Mutations in a minibinder against bacterial short-chain-enoyl-CoA hydratase

The target was a bacterial short-chain-enoyl-CoA hydratase.

Target sequence: MSPVVADPVVLFERVGEVAVLRLHRPDRLNAFTVRMREELEAAFDRCDADDEVRAVVLTGSGRAYCAGADLASGADTFVAEPVGGEVPPDEGGLVSLRIYRSTKPVVVAVNGPAVGVGVTSTLPADIRIASDTARFGFVFTRRGLVPEACSSWFLPRIVGIATALEWTLSGRLIDAPEALAKGLVREIVPPERVVERAIELARGLVSGTAPVSVALTRRMLWSMLGAEGPEVAHAM

Starting binder sequence: DEAIENARRKAEIMLIIAEAFVGDDDDDDDDDDDDDDDDRENYKKIFKYVKLLKKTKDPKKFKKLYKKILKYWEKFIKSAAR

In silico complex, binder last:
């Protein structure tokens, strides 16, 4: 039996009441694939179904968080390819929607570079923190694409429309201090402590709380970003 | 030609990803004794060949340059993963 067939691309580990999910293609800088999307969805399904899991931490193995869609597949570079290449265009959106629909809080530890779908799939998280080595690239216009993974909904609501336009139109790299200053991340942490800190934050979100109330509160707050006024919130 | 334009855009993204790992830190010059495994050296090759690719109009030269970019991209991925 081949170890490659048995090796997951998303690792699942429990640390007390916190599930730690790691993107795990370190030899490919955690580049996003359909298999990674499938394993992420399964992992979040497992977390929602397990009453012993109260919160989720998501991070990457090795030096990267996620270097975006896998660019190296398809050695025949001159065959016309649809926009998005080897990963269908809606795959990042599926991950973003799954995280958005999580019944448990999600803390992302951006342990290193996050590019394209690598950064936009973090946006539905409740907390993002970053290693000081983290770099962020919203590189869609440089690929001739528009932003995907539901980022056109999430990013302006997180960093404001002006910052969202600047980052997505330019496609330039953003460092951890700028990400902090503009509200993309809540903290910068040394690389060796970023996962530990994410676990602490995840525990803090749920300690002494009722799981159903946490799930309902999360859903309510996300739902109300699109509401026309406070009367909708009152009627909920 | 969409195929050539898509290849050019992929090459530019490869360069951006490589930049995210190596940055502008000059203190990395003493890491490696093997040039094939040096992520900064591989990044420099990607940078060089992407710059040439942008100026190239001849489809044969374009294909050669793009193959070189893919070669150094794969070397970069291996070196950066270590």
């Amino acid at each position: 039996m081949s170890p490659v067939v048995a090796d997951p691309v998303v690792l699942f580990e429990r640390v007390g009441e916190v599930a730690v999910l790691r993107l795990h293609r370190p030899d490919r800088l955690n580049a996003f694939t359909v298999r990674m999307r499938e394993e992420l969805e399964a992992a979040f399904d497992r977390c929602d179904a397990d009453d012993e899991v109260r919160a989720v931490v998501l991070t990457g193995s090795g030096r990267a968080y996620c270097a975006g869609a896998d660019l190296a597949s398809g050695a025949d570079t001159f065959v016309a390819e649809p926009v998005g290449g080897e990963v269908p265009p809606d795959e990042g959106g599926l991950v973003s929607l799954r995280i958005y629909r999580s019944t448990k809080p999600v803390v992302v530890a951006v342990n290193g570079p996050a590019v394209g779908v690598g950064v936009t799939s973090t946006l539905p998280a409740d907390i993002r923190i970053a290693s000081d080595t983290a770099r962020f690239g919203f590189v869609f216009t440089r690929r001739g694409l528009v932003p995907e993974a539901c980022s056109s909904w999430f990013l302006p609501r997180i960093v404001g429309i002006a910052t969202a336009l600047e980052w997505t139109l330019s496609g330039r790299l953003i460092d951890a201090p700028e990400a902090l200053a503009k509200g993309l991340v809540r903290e910068i942490v040394p690389p060796e402590r970023v996962v530990e800190r994410a676990i602490e934050l995840a525990r803090g979100l749920v300690s002494g709380t009722a799981p159903v109330s946490v799930a309902l509160t999360r859903r309510m707050l996300w739902s109300m970003l699109g509401a026309e006024g406070p009367e909708v919130a009152h009627a909920m | 030609d969409e195929a050539i334009e898509n290849a050019r855009r992929k090459a530019e993204i490869m360069l951006i990803i490589a930049e995210a790992f190596v940055g502008d830190d000059d203190d990395d010059d003493d890491d490696d004794d093997d040039d094939d495994d040096d992520d900064r050296e591989n990044y420099k090759k990607i940078f060089k060949y992407v710059k040439l690719l942008k100026k190239t109009k001849d489809p044969k030269k374009f294909k050669k340059l793009y193959k070189k970019i893919l070669k150094y991209w794969e070397k970069f991925i291996k070196s950066a993963a270590r």

All structures and effects on binding described here were predicted by computation, not measured.

The first candidate, binder mutations F21->L/F76->H, came out behind the starting design in the prediction. In helix 1, F21 had rested against target L29, R63, A64 and P113, whereas leucine reached only L29 and P113. Position 76, in helix 3, had little contact with either side chain. Poorer filling of the site around F21 was a plausible cause, though other contacts shifted too.

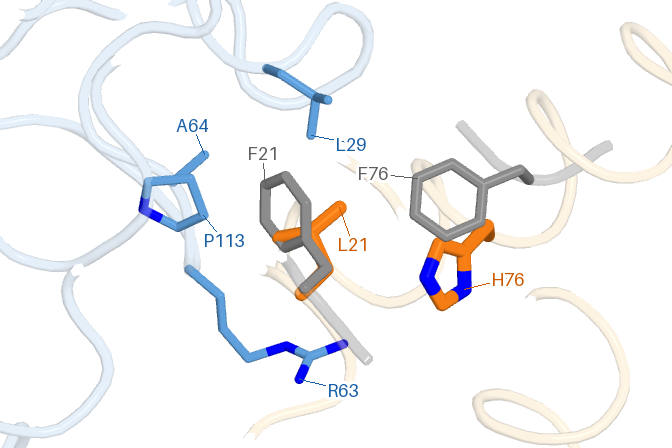
F21->L/F76->H beside target L29, R63, A64 and P113, with old side chains gray, new ones orange and target residues blue. Each close-up shows one of several predicted models, with close polar atoms joined by dashes; only those that persist from model to model count as bonds in the text.

I16->V/I17->M, both in helix 1, also fell behind the start. Valine kept the contacts with target V139, R142 and L173, and methionine extended beyond target A67 and V115 to L29 and P113. Binder I13, however, lost target R142. The longer reach may have disturbed how the helix sat.

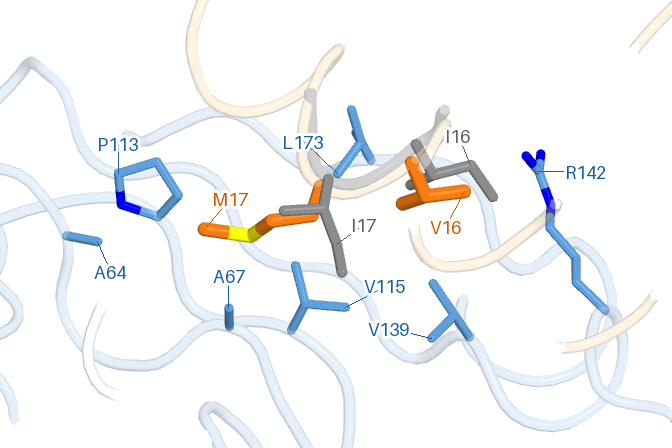
I16->V/I17->M among target A67, P113, V115, V139, R142 and L173.

With I13->V/A80->V, the design came out ahead in the prediction and became the running best. In helix 1, V13 still met target L71, V139, R142 and R143. In helix 3, V80 kept target L29 and lay against R63, where alanine had made a backbone hydrogen bond. Binder K10, M14 and W73 gained contacts with target R143, A72 and L29, respectively. Trimming one side chain and enlarging the other may have seated the helices better, but neither mutation was tested alone. Both were carried forward.

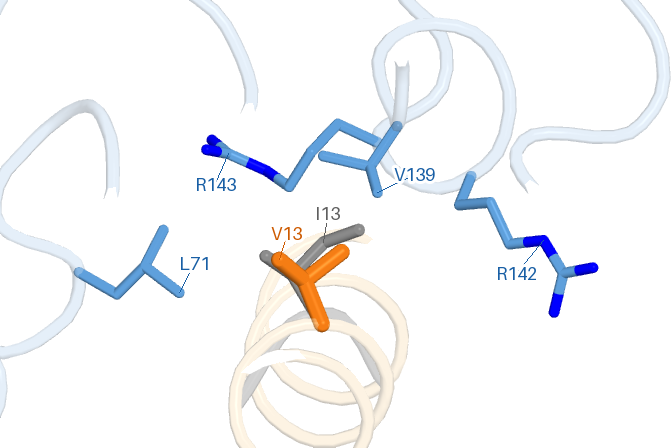
I13->V against target L71, V139, R142 and R143.

The prediction put R9->M/I16->N far behind the running best. Methionine at position 9 left target R142 and R143 for V83, while the polar N16 retained only target V139. Binder V13 also lost target R142, and binder K10 lost target R143. Helix 1 had apparently loosened its hold on these arginines, whose long side chains offer packing surface as well as charge.

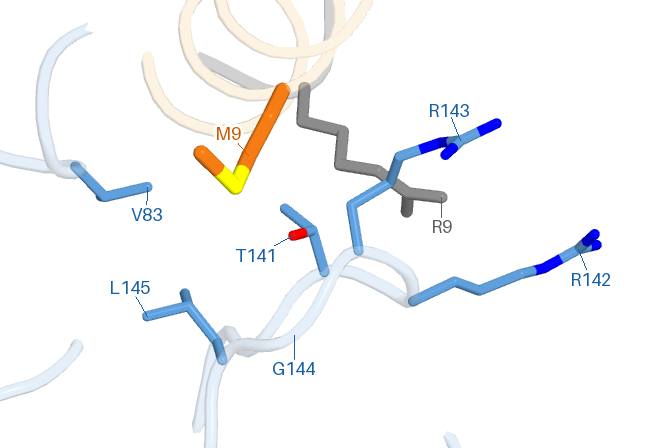
R9->M near target V83, R142, R143 and G144.

I17->L/V80->L came out far behind as well. L17 still touched target A67 and V115, and L80 still touched target L29 and R63, so the contacts did not explain the drop. Leucine branches farther from the backbone than isoleucine or valine, and shape may have mattered at either site.

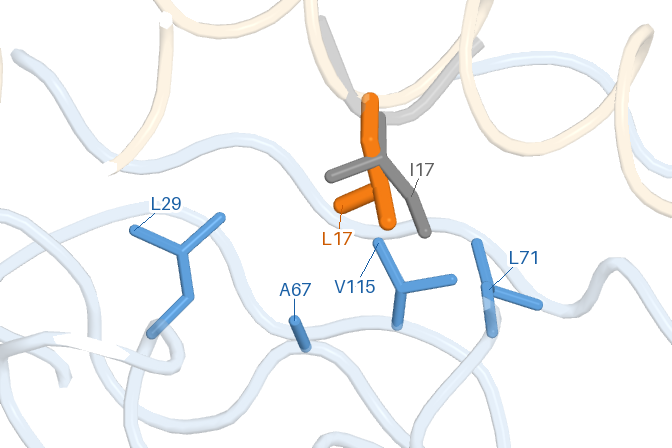
I17->L with target L29, A67, L71 and V115.

The helix 3 candidate F62->A/I77->K finished about level with the running best and was not kept. Alanine gave up most of the contact with target F78. K77 stayed against target R28 and L29, putting its positive charge near that of R28, while binder E12 gained a salt bridge to target R142. These changes may have been minor or may have offset each other.

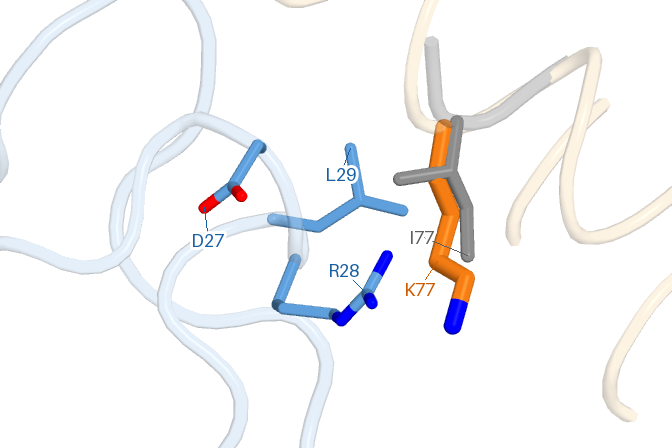
I77->K beside target D27, R28 and L29.

F21->L/Y66->F came out behind in the prediction. L21 made a backbone hydrogen bond to target R63 but again missed A64, and binder V13 lost target R142. In helix 3, F66 kept target F78 and added A75. This repeated setback with leucine suggested that the site preferred the broad ring of F21.

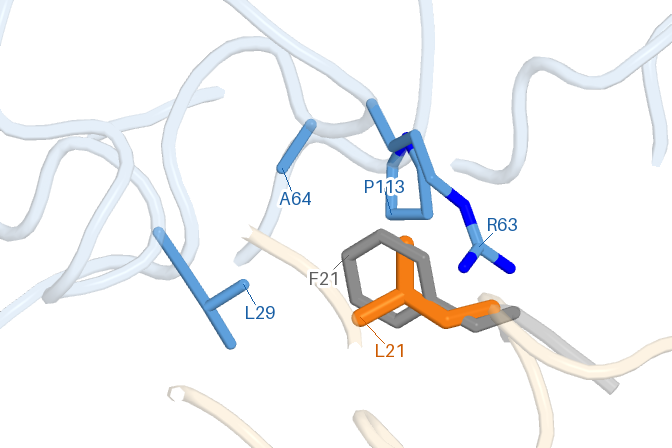
F21->L amid target L29, R63, A64 and P113.

D39->Y/V80->E likewise trailed the running best. In helix 2, D39 had formed a salt bridge with target R63, and tyrosine found no lasting partner. E80 took over that pairing but lacked valine's packing against target L29 and R63. Moving the salt bridge seemed not to repay the lost nonpolar contact.

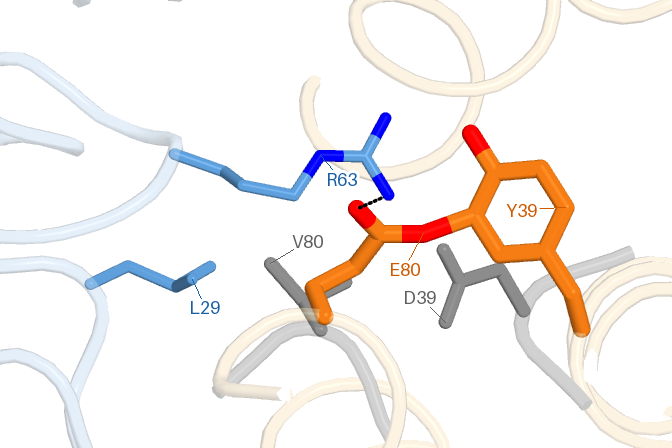
D39->Y/V80->E near target L29 and R63.

For I16->D/K63->Y, the predicted result was far behind. D16 only grazed target V139 and L173 and no longer met R142, while binder K10, V13 and M14 also shed contacts. Position 63, in helix 3, stayed against target F78. As with asparagine, the likely problem was a polar group in a site suited to hydrocarbon, even with a positive arginine nearby.

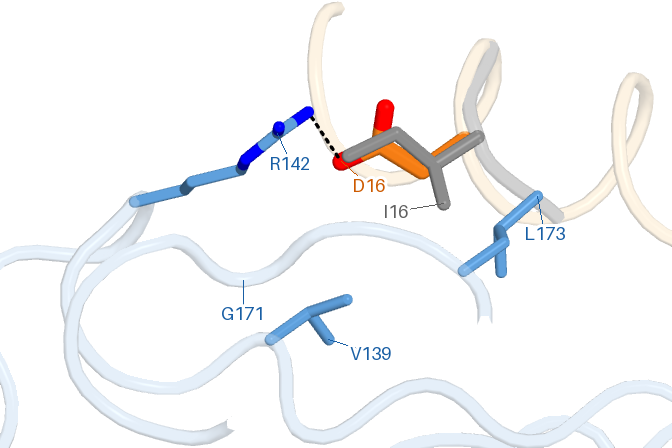
I16->D facing target V139, R142 and L173.

A3->Q/L70->I made essentially no difference to the prediction, and the running best stood. Near the start of helix 1, alanine had sat against target A80, whereas glutamine merely brushed target F78, V79 and A80. In helix 3, isoleucine preserved leucine's contact with target A75.

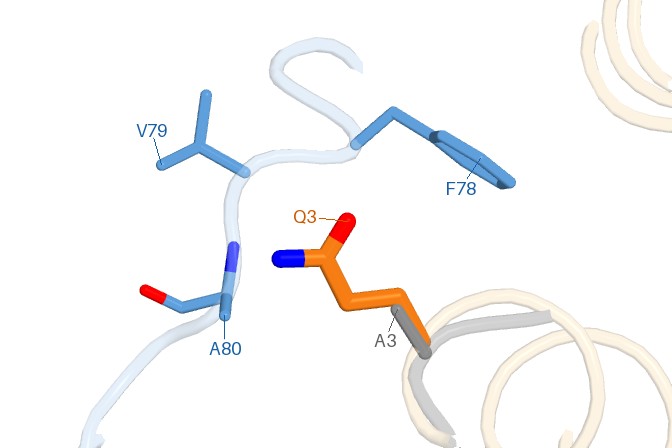
A3->Q alongside target F78, V79 and A80.

A3->S/L70->I also came out about even and was not retained. Serine made only faint contact with target A80, I70 again met target A75, and binder I77 lost target D27. Together, these two candidates suggested that position 3 contributed little and that position 70 accepted either isomer.

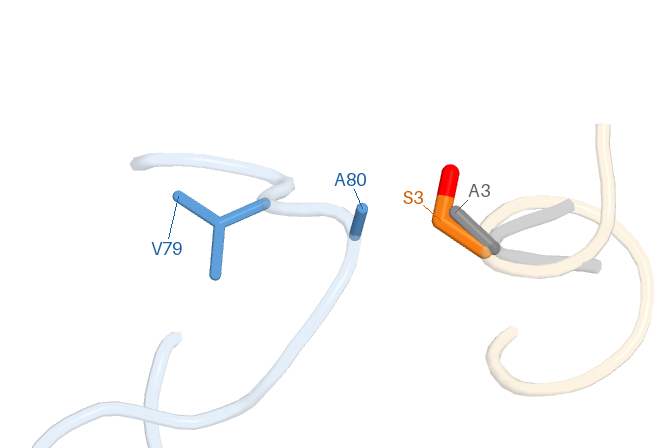
A3->S next to target V79 and A80.

F21->R/V80->I landed far behind in the prediction. The binder could not be placed reliably on the target, so there were no new contacts to interpret. F21 and V80 had both lain against target L29 and R63. Putting a positive charge into that packed site beside R63 was a plausible cause, though the larger residue at 80 could have contributed.

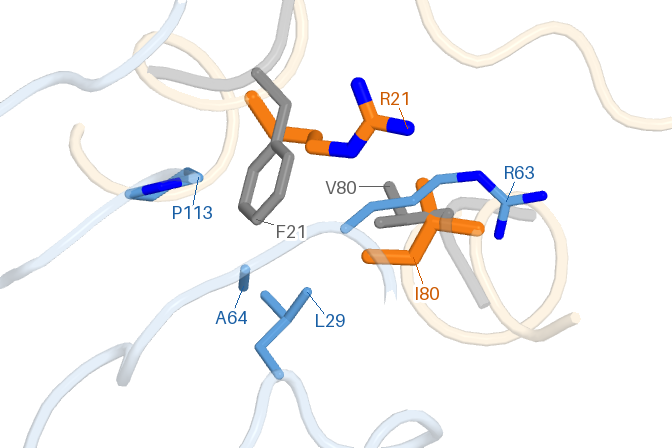
F21->R/V80->I with target L29, R63, A64 and P113.

Y66->F/I77->V roughly matched the running best, which stayed unchanged. F66 again added target A75 to F78, and the smaller V77 preserved contact with target D27, R28 and L29. The apparent tolerance of Y66->F made F21->L the stronger suspect in their earlier pairing.

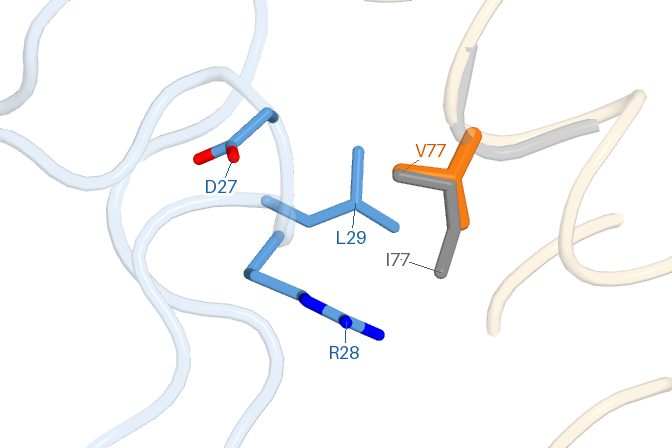
I77->V by target D27, R28 and L29.

W73->Y/I77->A, a turn apart in helix 3, came out ahead in the prediction, and both mutations joined the running best. Y73 kept target L29 and added A72, while A77 kept target R28 and L29 but released D27. Binder L70 gained target A72 as binder M14 lost it, and binder A81 reached target P26. Smaller side chains may have let the helix settle against these target loops, although their separate effects were unknown.

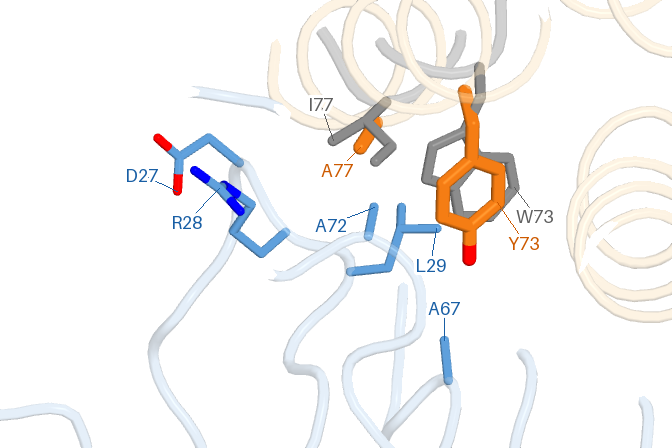
W73->Y/I77->A among target D27, R28, L29, A67 and A72.

The prediction placed F21->D/A81->W far behind this new running best. No dependable bound arrangement emerged. Aspartate removed the ring that had covered target L29, R63, A64 and P113, and tryptophan added bulk at the end of helix 3, where alanine had met target P26 and D27. Either could have disrupted the fit.

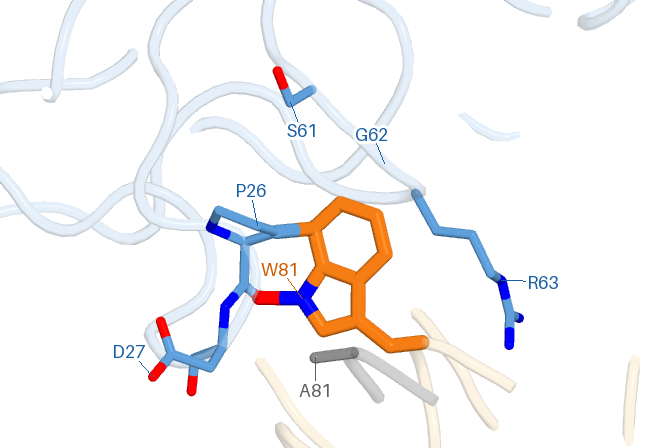
A81->W near target P26, D27 and R63.

E19->K/D35->N came out about level and was not carried forward. In helix 1, lysine leaned on target L173, which glutamate had only skimmed. Position 35, in helix 2, had no persistent target contact before or after. The added packing brought no clear predicted benefit.

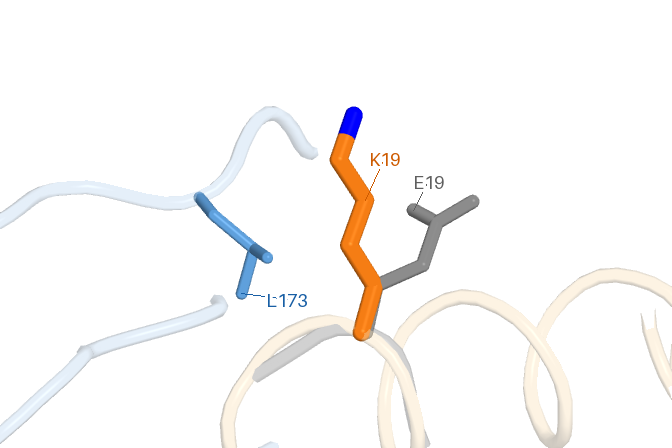
E19->K beside target L173.

The best design overall carried I13->V/W73->Y/I77->A/A80->V. It came out far ahead of the start in the prediction, with a confidently modelled interface.

Final binder sequence: DEAIENARRKAEVMLIIAEAFVGDDDDDDDDDDDDDDDDRENYKKIFKYVKLLKKTKDPKKFKKLYKKILKYYEKFAKSVAR

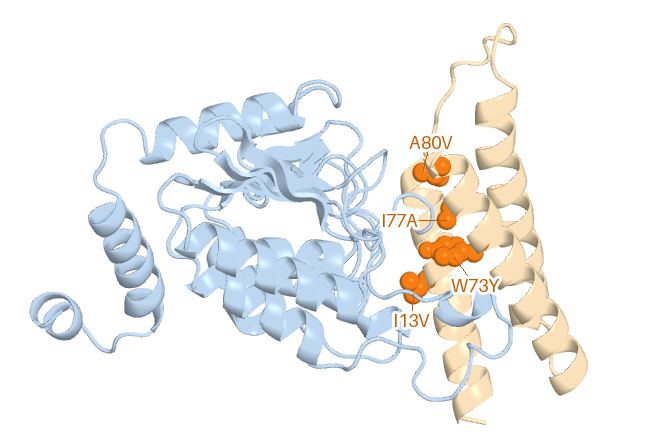
The final complex, with the target pale blue, the binder pale orange and side chains that differ from the start as orange spheres.

The predictions favored a largely nonpolar face on binder helix 1. This meant an aromatic F21 against target L29, R63, A64 and P113, and a hydrophobic I16 against target R142 and L173. Beta-branched residues flanked I16, with V13 on target L71, R142 and R143, and I17 on target A67 and V115. The long side chain of binder R9 lay along target R142 to G144. Binder M14 and A20 added packing, and K10 formed salt bridges with target E81 and E86, but these three were never varied.

On helix 3, the predictions favored modest size around target L29: tyrosine at 73, alanine at 77 and valine at 80, with a small A81 beside target P26 and D27. The acidic D39 of helix 2 paired with target R63. Binder positions 3, 19, 35, 62, 66 and 70 appeared tolerant of the mutations tried.

The clearest things to avoid were polar or charged residues at binder positions 16 and 21. Candidates with leucine at 21, methionine at 9, leucine or methionine at 17, tryptophan at 81, or a residue larger than valine at 80 also fell behind in the prediction. Because all mutations came in pairs, each of these single-position preferences remained an inference.